Q: The target is a bacterial lipoic acid-binding regulatory protein: MADGRRPEELLVFPCDYQFKVFTDRADVGVFRRTMIERARGVVGGSRLSVSERKSSRGRYTCFTMTVAVASRQQVDGVYQALRCLEGVCYLL

The starting nanobody is: QVQLQESGGGLVQPGGSLTLSCAASGYLGGLVRYGWFRQAPGKENEGVAAILVFHGTTTYADSVKGRFTISRDNAKDTVYLRMNSLKPEDTAIYYCASENIFGDSDSEYDYWGQGTQVTVSS

Here is the predicted structure of the unmutated complex.
């Protein structure tokens, strides 16, 4: 459902790209750190910021991870890393 | 809107097996979880099994663990409940349900099917 078809838009690189990651993990701090480490494996020292909110029912935490990406390969690489991340329930 | 349609219910003898199907159609973006529920006459609606869409993680009620298996066919947008070693206590109307990640109703699940009857009797 959440797949690579989302990035059909034309992107001009470099740009800031937002990844939205939903999890139902209770200890969101560990999830957040692991998520960032996995993104860093793709983008290295690029600018990266994270904000978070709870879903309306409170069951999920949505992380918005904004990453300075230099190429389409980096966008695709971060999505691939996030798909492998344990505890992901939905990915935009 | 999401439509869920159950099928595969029927009459079966104790110890028998049955597989229920739940076909999902419509706009399926945002669906994160499917569940099977059941309601026996005079009883409350009870969760039976659930599957997360993203990783396929499953959960089960204690009363069905080891006997029932929930699974999902990615290509057909269909969720299954394989029921083995059926007991008279499993007699109920079985409902398929799904959760949208953006849903905000008081209910845990946003979409429900019409139900399919399973009867376990000699």

A: Every structure and effect described here comes from computational prediction, not measurement.

Q: Numbering sequentially along each chain, the first mutant has G30L and R33H. The binder's Gly30 hydrogen-bonds through its backbone to target Tyr90, and its Arg33 sits near target Arg59, a like charge. Do these mutations weaken binding?

A: Yes, predicted binding is far weaker, and the nanobody has no reliable placement. Leucine may crowd the CDR1 loop, outweighing any relief of charge repulsion, but the two effects cannot be separated.

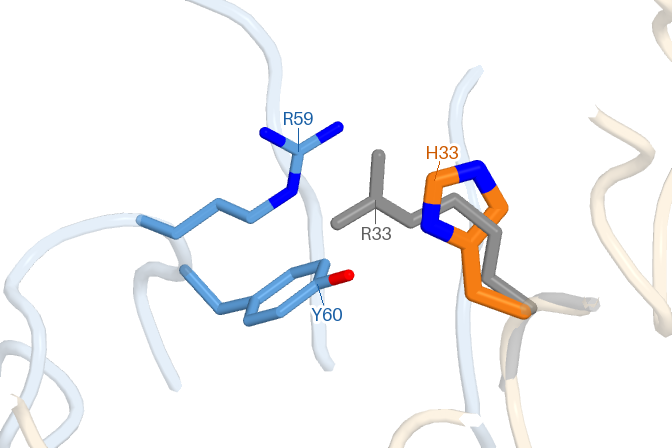
R33H overlaid on the earlier pose near target Arg59 and Tyr60, with the old side chain gray, the new one orange and target residues blue. Throughout, dashed lines are the polar contacts of just the one model drawn; the discussion ignores those that don't recur across predictions.

Q: The binder's His55 in CDR2 hydrogen-bonds to the backbone of target Leu85, and its Phe102 in CDR3 rests against target Phe22 and Tyr90. Predict the consequence of H55V and F102V for engagement.

A: Probably much weaker engagement, with no dependable binding geometry. Valine's side chain can neither hydrogen-bond nor cover as much surface as a ring, so either loss could matter.

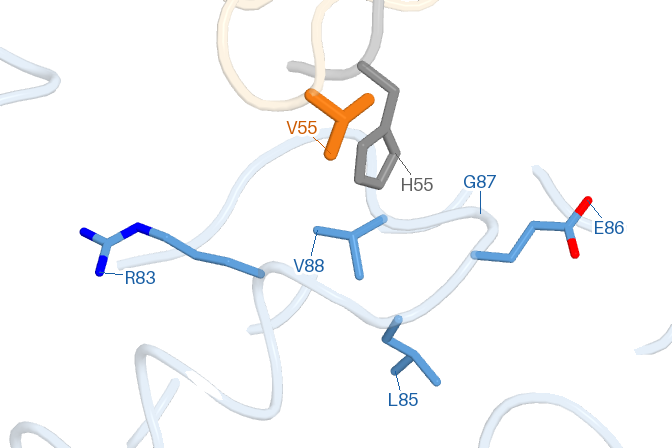
H55V beside target Arg83 and Leu85 through Val88.

Q: The binder's Leu31 has no steady target contact, and its Asn100 only grazes target Arg57. Do L31W and N100Y compromise recognition?

A: Yes, predicted recognition suffers badly, and no convincing complex emerges. These large aromatics may disturb CDR1 and CDR3: a position with little contact does not necessarily have room to spare.

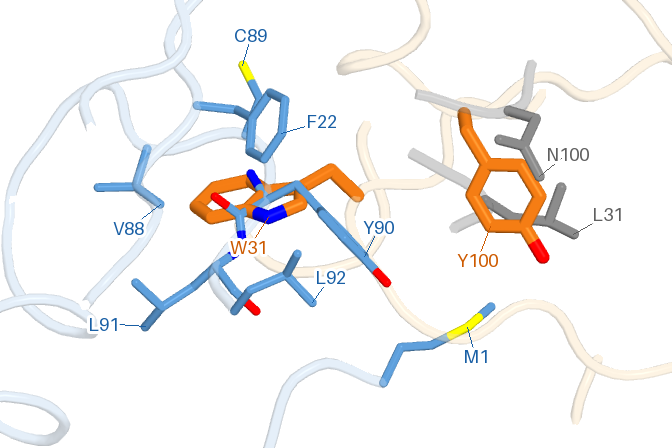
L31W and N100Y overlaid on the earlier pose, with target Phe22 and Val88 through Leu92.

Q: The backbones of binder Gly30 and Ser107 hydrogen-bond to target Tyr90 and Arg57, respectively. After G30N and S107D, is this a worse binder than the running best?

A: No, it is predicted to bind about the same, so the starting design stays. Binder Asn30 and now Gly29 bond to Tyr90, while Asp107 keeps the bond to Arg57. That bond uses the backbone, which may explain the tolerance for a different side chain.

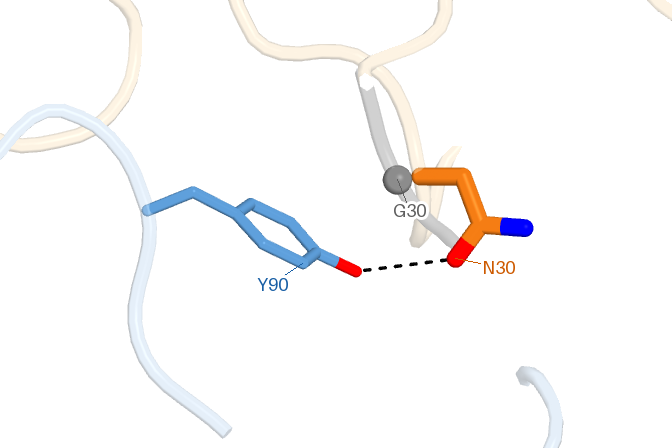
G30N beside target Tyr90.

Q: The binder's Tyr34 makes no lasting contact, while its Phe54 nestles against target Arg83, Val88, Cys89 and Leu91. Do Y34F and F54W weaken binding?

A: Yes, in the prediction they do. Trp54 meets the same residues, and binder His55 gains a hydrogen bond to the backbone of target Val88, so the contacts do not explain the decline.

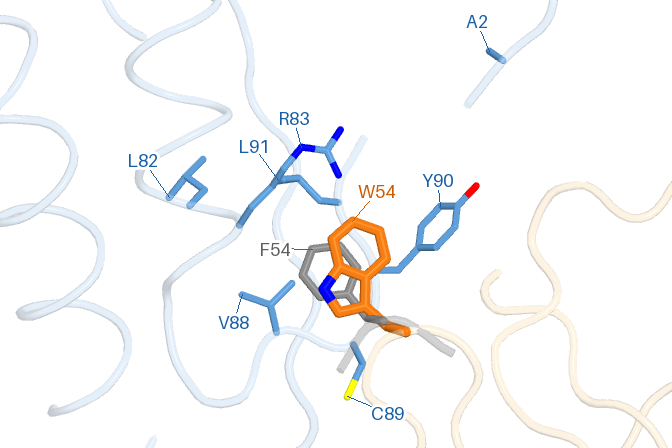
F54W among target Arg83, Val88, Cys89 and Leu91.

Q: In CDR3, Gly103 and Asp104 both brush target Ser56 and Arg57. What do you predict for engagement with G103I and D104S?

A: Probably weaker engagement, although Ile103 makes a backbone hydrogen bond to Arg57 and Ser104 still skims Ser56. The cost may lie in losing glycine's flexibility, or a negative charge near the target's arginine.

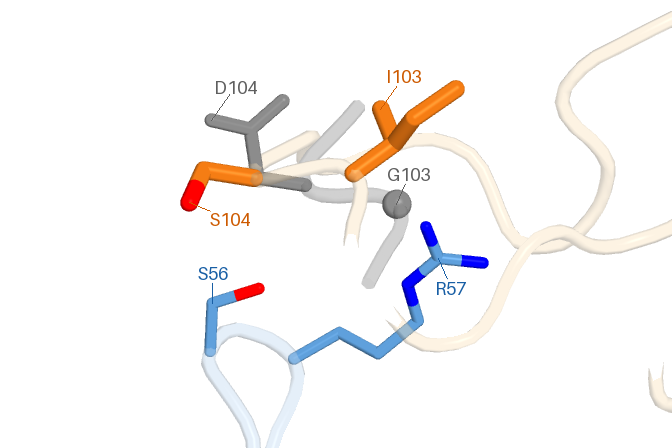
G103I and D104S beside target Ser56 and Arg57.

Q: Binder Val32 leans on target Tyr90, and binder Arg33 lies near target Arg59. The binder's Glu99 forms salt bridges with target Arg57 and Arg59 and both contacts and hydrogen-bonds to target Tyr60; its Asp110 also pairs with Arg57. Do V32F, R33Y, E99L and D110Q compromise recognition?

A: Yes, modelled recognition is severely compromised, leaving the pose uncertain. Removing the acids that complement the target's arginines is a plausible cause, though the new CDR1 aromatics may contribute.

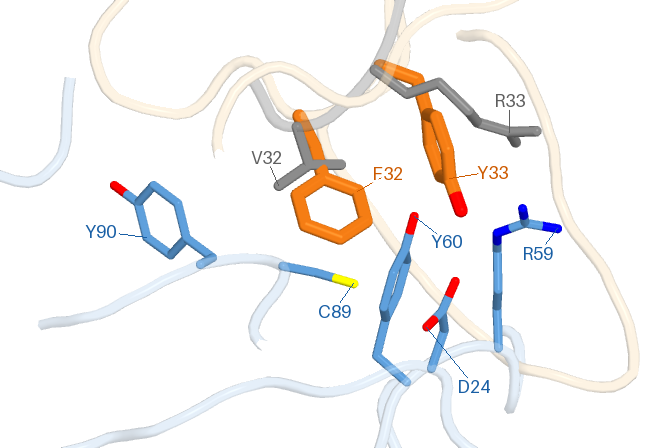
V32F and R33Y overlaid on the earlier pose, near target Asp24, Arg59, Tyr60 and Tyr90.

Q: Binder Arg33 neighbours target Arg59, and binder Asp104 lightly touches target Ser56 and Arg57. Do R33H and D104G make a worse binder than the running best?

A: Yes, it is expected to bind worse. His33 hydrogen-bonds to target Tyr60, and a backbone bond to Arg57 shifts from binder Ser105 to Asn100. Both mutants lacking Asp104 so far do worse, hinting that its charge helps, but neither isolates it.

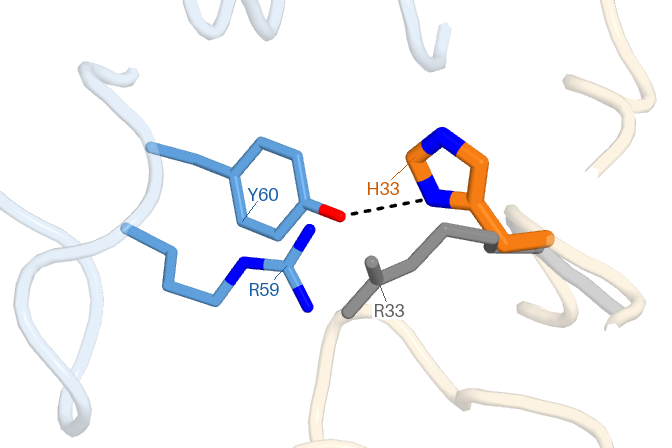
R33H beside target Arg59 and Tyr60.

Q: The binder's Gly29 just reaches target Tyr90, and its Leu52 grazes target Asp24 and Cys89. Do G29V and L52K weaken binding?

A: No, they strengthen predicted binding, and this mutant becomes the running best. Lys52 forms a salt bridge with Asp24, while Val29 stays marginal to Tyr90. Binder Asn100 again replaces Ser105 in bonding to target Arg57. Giving the target's acid a positive partner is the likeliest benefit, though L52K is not tested alone.

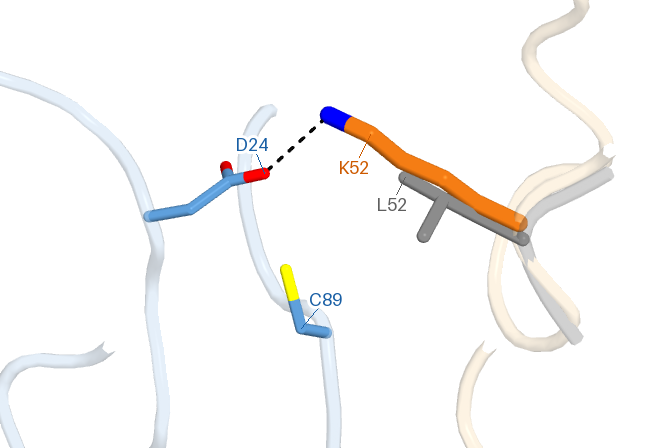
L52K beside target Asp24 and Cys89.

Q: Binder Phe54 covers target Arg83, Val88, Cys89 and Leu91, and binder Ile101 sits against target Phe22, Tyr60 and Tyr90. Predict how F54V and I101V affect engagement.

A: It probably weakens. Val101 keeps its partners, but Val54 retains only Cys89. Binder His55 gains a bond to the backbone of Arg83, while binder Gly103 loses one to target Ser56. Valine seems too small to replace the ring at 54, though trimming 101 may also cost something.

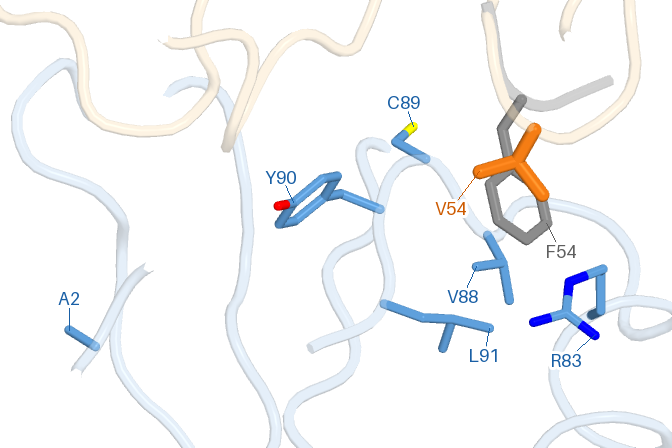
F54V with target Arg83, Val88, Cys89 and Leu91.

Q: L31I changes a binder residue with no steady contact, and F54L replaces that same ring. Do they compromise recognition?

A: Yes, computed recognition declines. Leu54 holds target Arg83, Val88 and Cys89 but loses Leu91, and binder His55 switches from the backbone of target Leu85 to that of Arg83. Leucine is hydrophobic, but probably matches this patch less well than a flat ring.

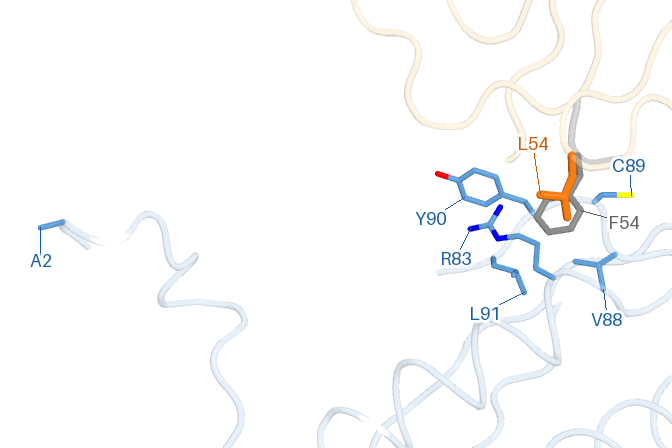
F54L with target Arg83 and Val88 through Leu91.

Q: Next come V29M, G30L, F54L and D110W. Binder Val29 brushes target Tyr90, to which binder Gly30 hydrogen-bonds. The binder's Phe54 covers the patch around target Val88, and its Asp110 pairs with target Arg57. Is this mutant worse than the running best?

A: Yes, it is predicted to bind far worse, with no trustworthy pose. Losing a ring and a salt bridge while adding bulk to CDR1 offers several possible causes.

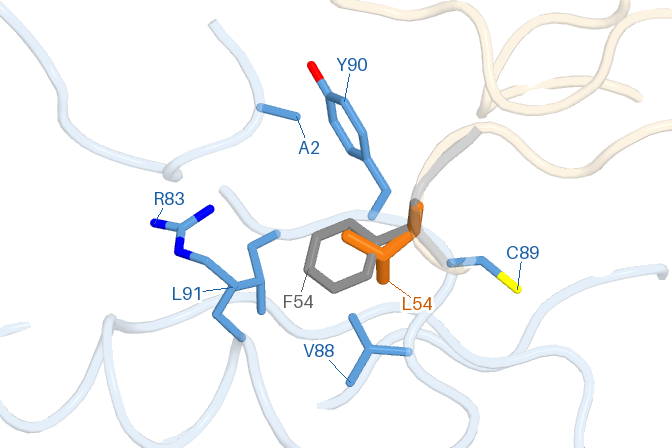
F54L overlaid on the earlier pose, near target Arg83, Val88, Cys89 and Leu91.

Q: Consider G30S, F54V, F102M and D104S. In order, the old residues bond to target Tyr90, cover the target's Val88 patch, rest on its Phe22 and Tyr90, and skim its Ser56 and Arg57. Does this combination weaken binding?

A: Yes, predicted binding falls sharply, and the new contacts cannot be assigned with confidence. Replacing both phenylalanines plausibly removes too much hydrophobic packing, though the serines may share the blame.

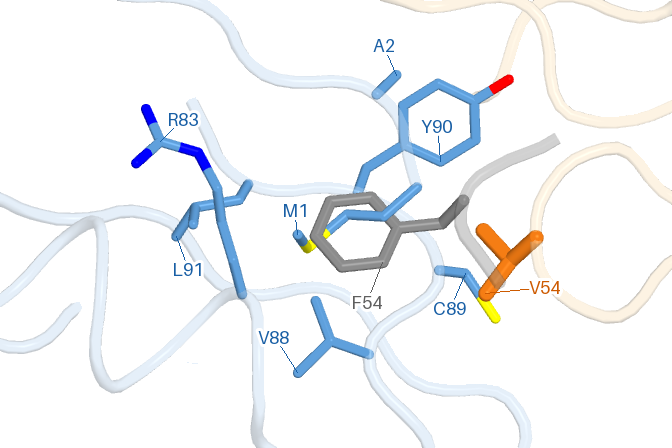
F54V with target Arg83 and Val88 through Leu91.

Q: Binder Arg33 remains close to target Arg59, and in the running best Gly103 makes backbone hydrogen bonds to target Ser56 and Arg57. Predict the consequence of R33Y and G103R.

A: Probably far weaker engagement. Tyr33 hardly reaches Arg59, and Arg103 finds no steady partner. Target Arg57 loses its salt bridge with binder Glu99 and its bonds to binder Asn100 and Ser107, although binder His55 gains contacts with target Arg83, Glu86 and Val88. A bulky positive residue at 103 may unsettle CDR3 around Arg57.

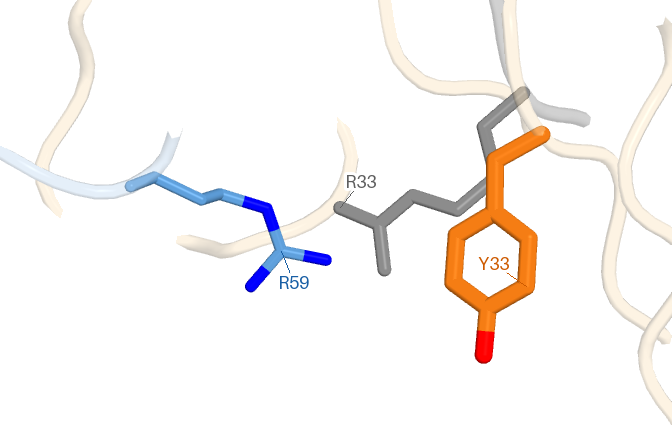
R33Y beside target Arg59.

Q: Binder Val29 grazes target Tyr90, and binder Leu31 lacks a steady contact. The backbones of binder Gly30 and Ser107 bond to target Tyr90 and Arg57, respectively. Do V29G, G30A, L31I and S107R compromise recognition?

A: No, predicted recognition improves, and all four mutations enter the running best. The restored Gly29 takes over the backbone bond to Tyr90, which Ala30 only brushes. Ile31 has no steady partner, and Arg107 keeps the backbone bond to Arg57. CDR1 may settle more comfortably, but such similar contacts do not clearly explain the gain.

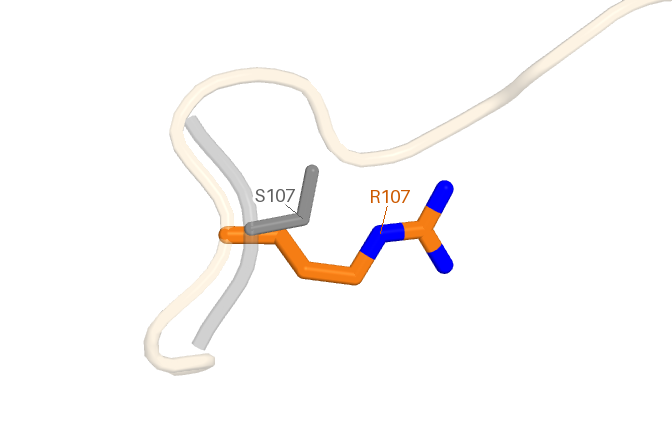
S107R, with no target residue near enough to be drawn.

Q: Now take G29L, F54L, S105Q and D110E. Binder Gly29 bonds to target Tyr90, and binder Phe54 covers the target's Val88 patch. Target Arg57 lightly meets binder Ser105 and pairs with binder Asp110. Is this a worse binder than the running best?

A: Yes, it is expected to bind much worse, and its placement is unresolved. Leucine may distort the loop at 29 or underfill the site at 54, and glutamate, despite keeping the charge, may be too long at 110.

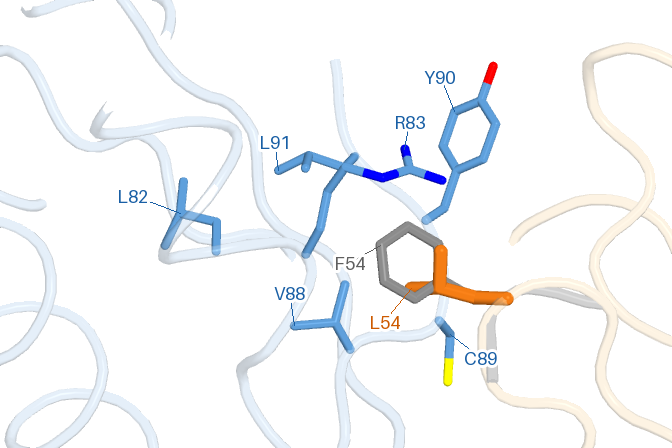
F54L overlaid on the earlier pose, near target Leu82, Arg83 and Val88 through Leu91.

Q: The binder's Ile31 has no stable contact, its Gly103 and Arg107 make backbone bonds to target Arg57, and its Ser105 grazes that arginine. Do I31F, G103E, S105G and R107S weaken binding?

A: Yes, modelled binding weakens. Phe31, Gly105 and Ser107 behave much like their predecessors, but Glu103 loses steady contact, and binder Glu99 loses its salt bridge to Arg57. Hydrophobic, positive and negative replacements for Gly103 all accompany declines, suggesting that the loop needs glycine, though none is tested alone.

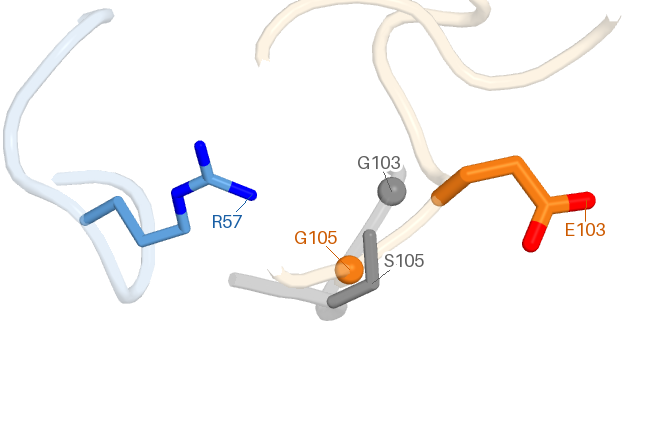
G103E and S105G near target Arg57.

Q: Binder Phe54 lies against target Arg83, Val88, Cys89 and Leu91, and the backbone of binder Asn100 bonds to target Arg57. What do you predict for F54L and N100G?

A: Probably weaker engagement. Gly100 keeps the bond, but Leu54 holds only Val88 and Cys89. Binder His55 trades the backbone of target Leu85 for that of Arg83, binder Phe102 leaves target Phe22, and binder Glu108 gains packing against target Arg59. Poorer hydrophobic contact in both CDR2 and CDR3 may be responsible.

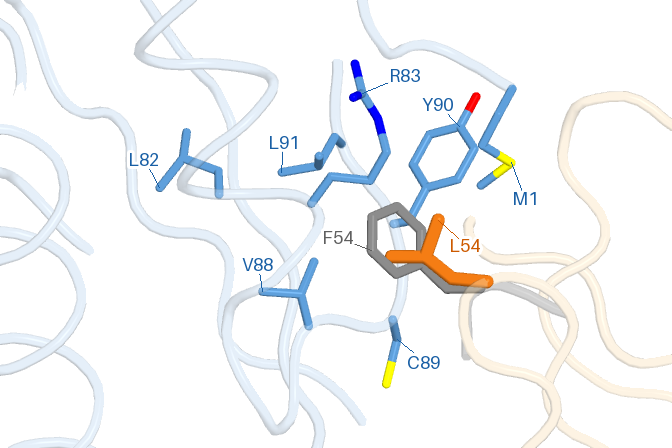
F54L with target Leu82, Arg83 and Val88 through Leu91.

Q: Which design is best overall?

A: The one carrying G30A, L31I, L52K and S107R, with position 29 back to glycine. It is predicted to bind far better than the start, with a confidently modelled interface.

Its sequence is: QVQLQESGGGLVQPGGSLTLSCAASGYLGAIVRYGWFRQAPGKENEGVAAIKVFHGTTTYADSVKGRFTISRDNAKDTVYLRMNSLKPEDTAIYYCASENIFGDSDREYDYWGQGTQVTVSS

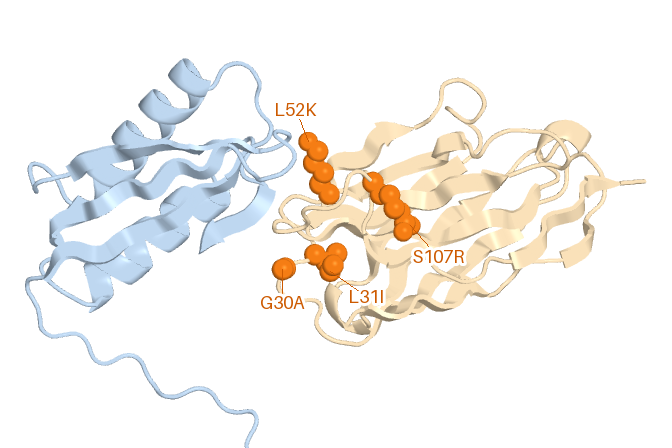
The final complex, with the target pale blue, the binder pale orange and side chains that differ from the start as orange spheres.

Q: What does this target want from a binder?

A: The predictions favor complementary charges: binder Glu99, Glu108 and Asp110 facing target Arg57 and Arg59, and binder Lys52 facing target Asp24. They also favor well-fitted hydrophobic side chains, with binder Phe54 on the target's Val88 patch and binder Val32, Ile101 and Phe102 against the aromatic surface of target Phe22, Tyr60 and Tyr90.

Loop shape appears to matter too. Small binder residues at 29 and 30 suit the backbone bond to target Tyr90, and Gly103 seems to help CDR3 hold target Arg57. Binder His55 adds a hydrogen bond to the backbone of target Leu85, while binder position 107 accepts varied side chains.

The predictions argue against replacing the binder's Phe54, Phe102, Gly103 or interface acids, and against aromatics at 31. Even Arg33, despite its like-charged neighbour, is never replaced with a predicted gain. Because every mutant combines mutations, these preferences for single positions remain inferences.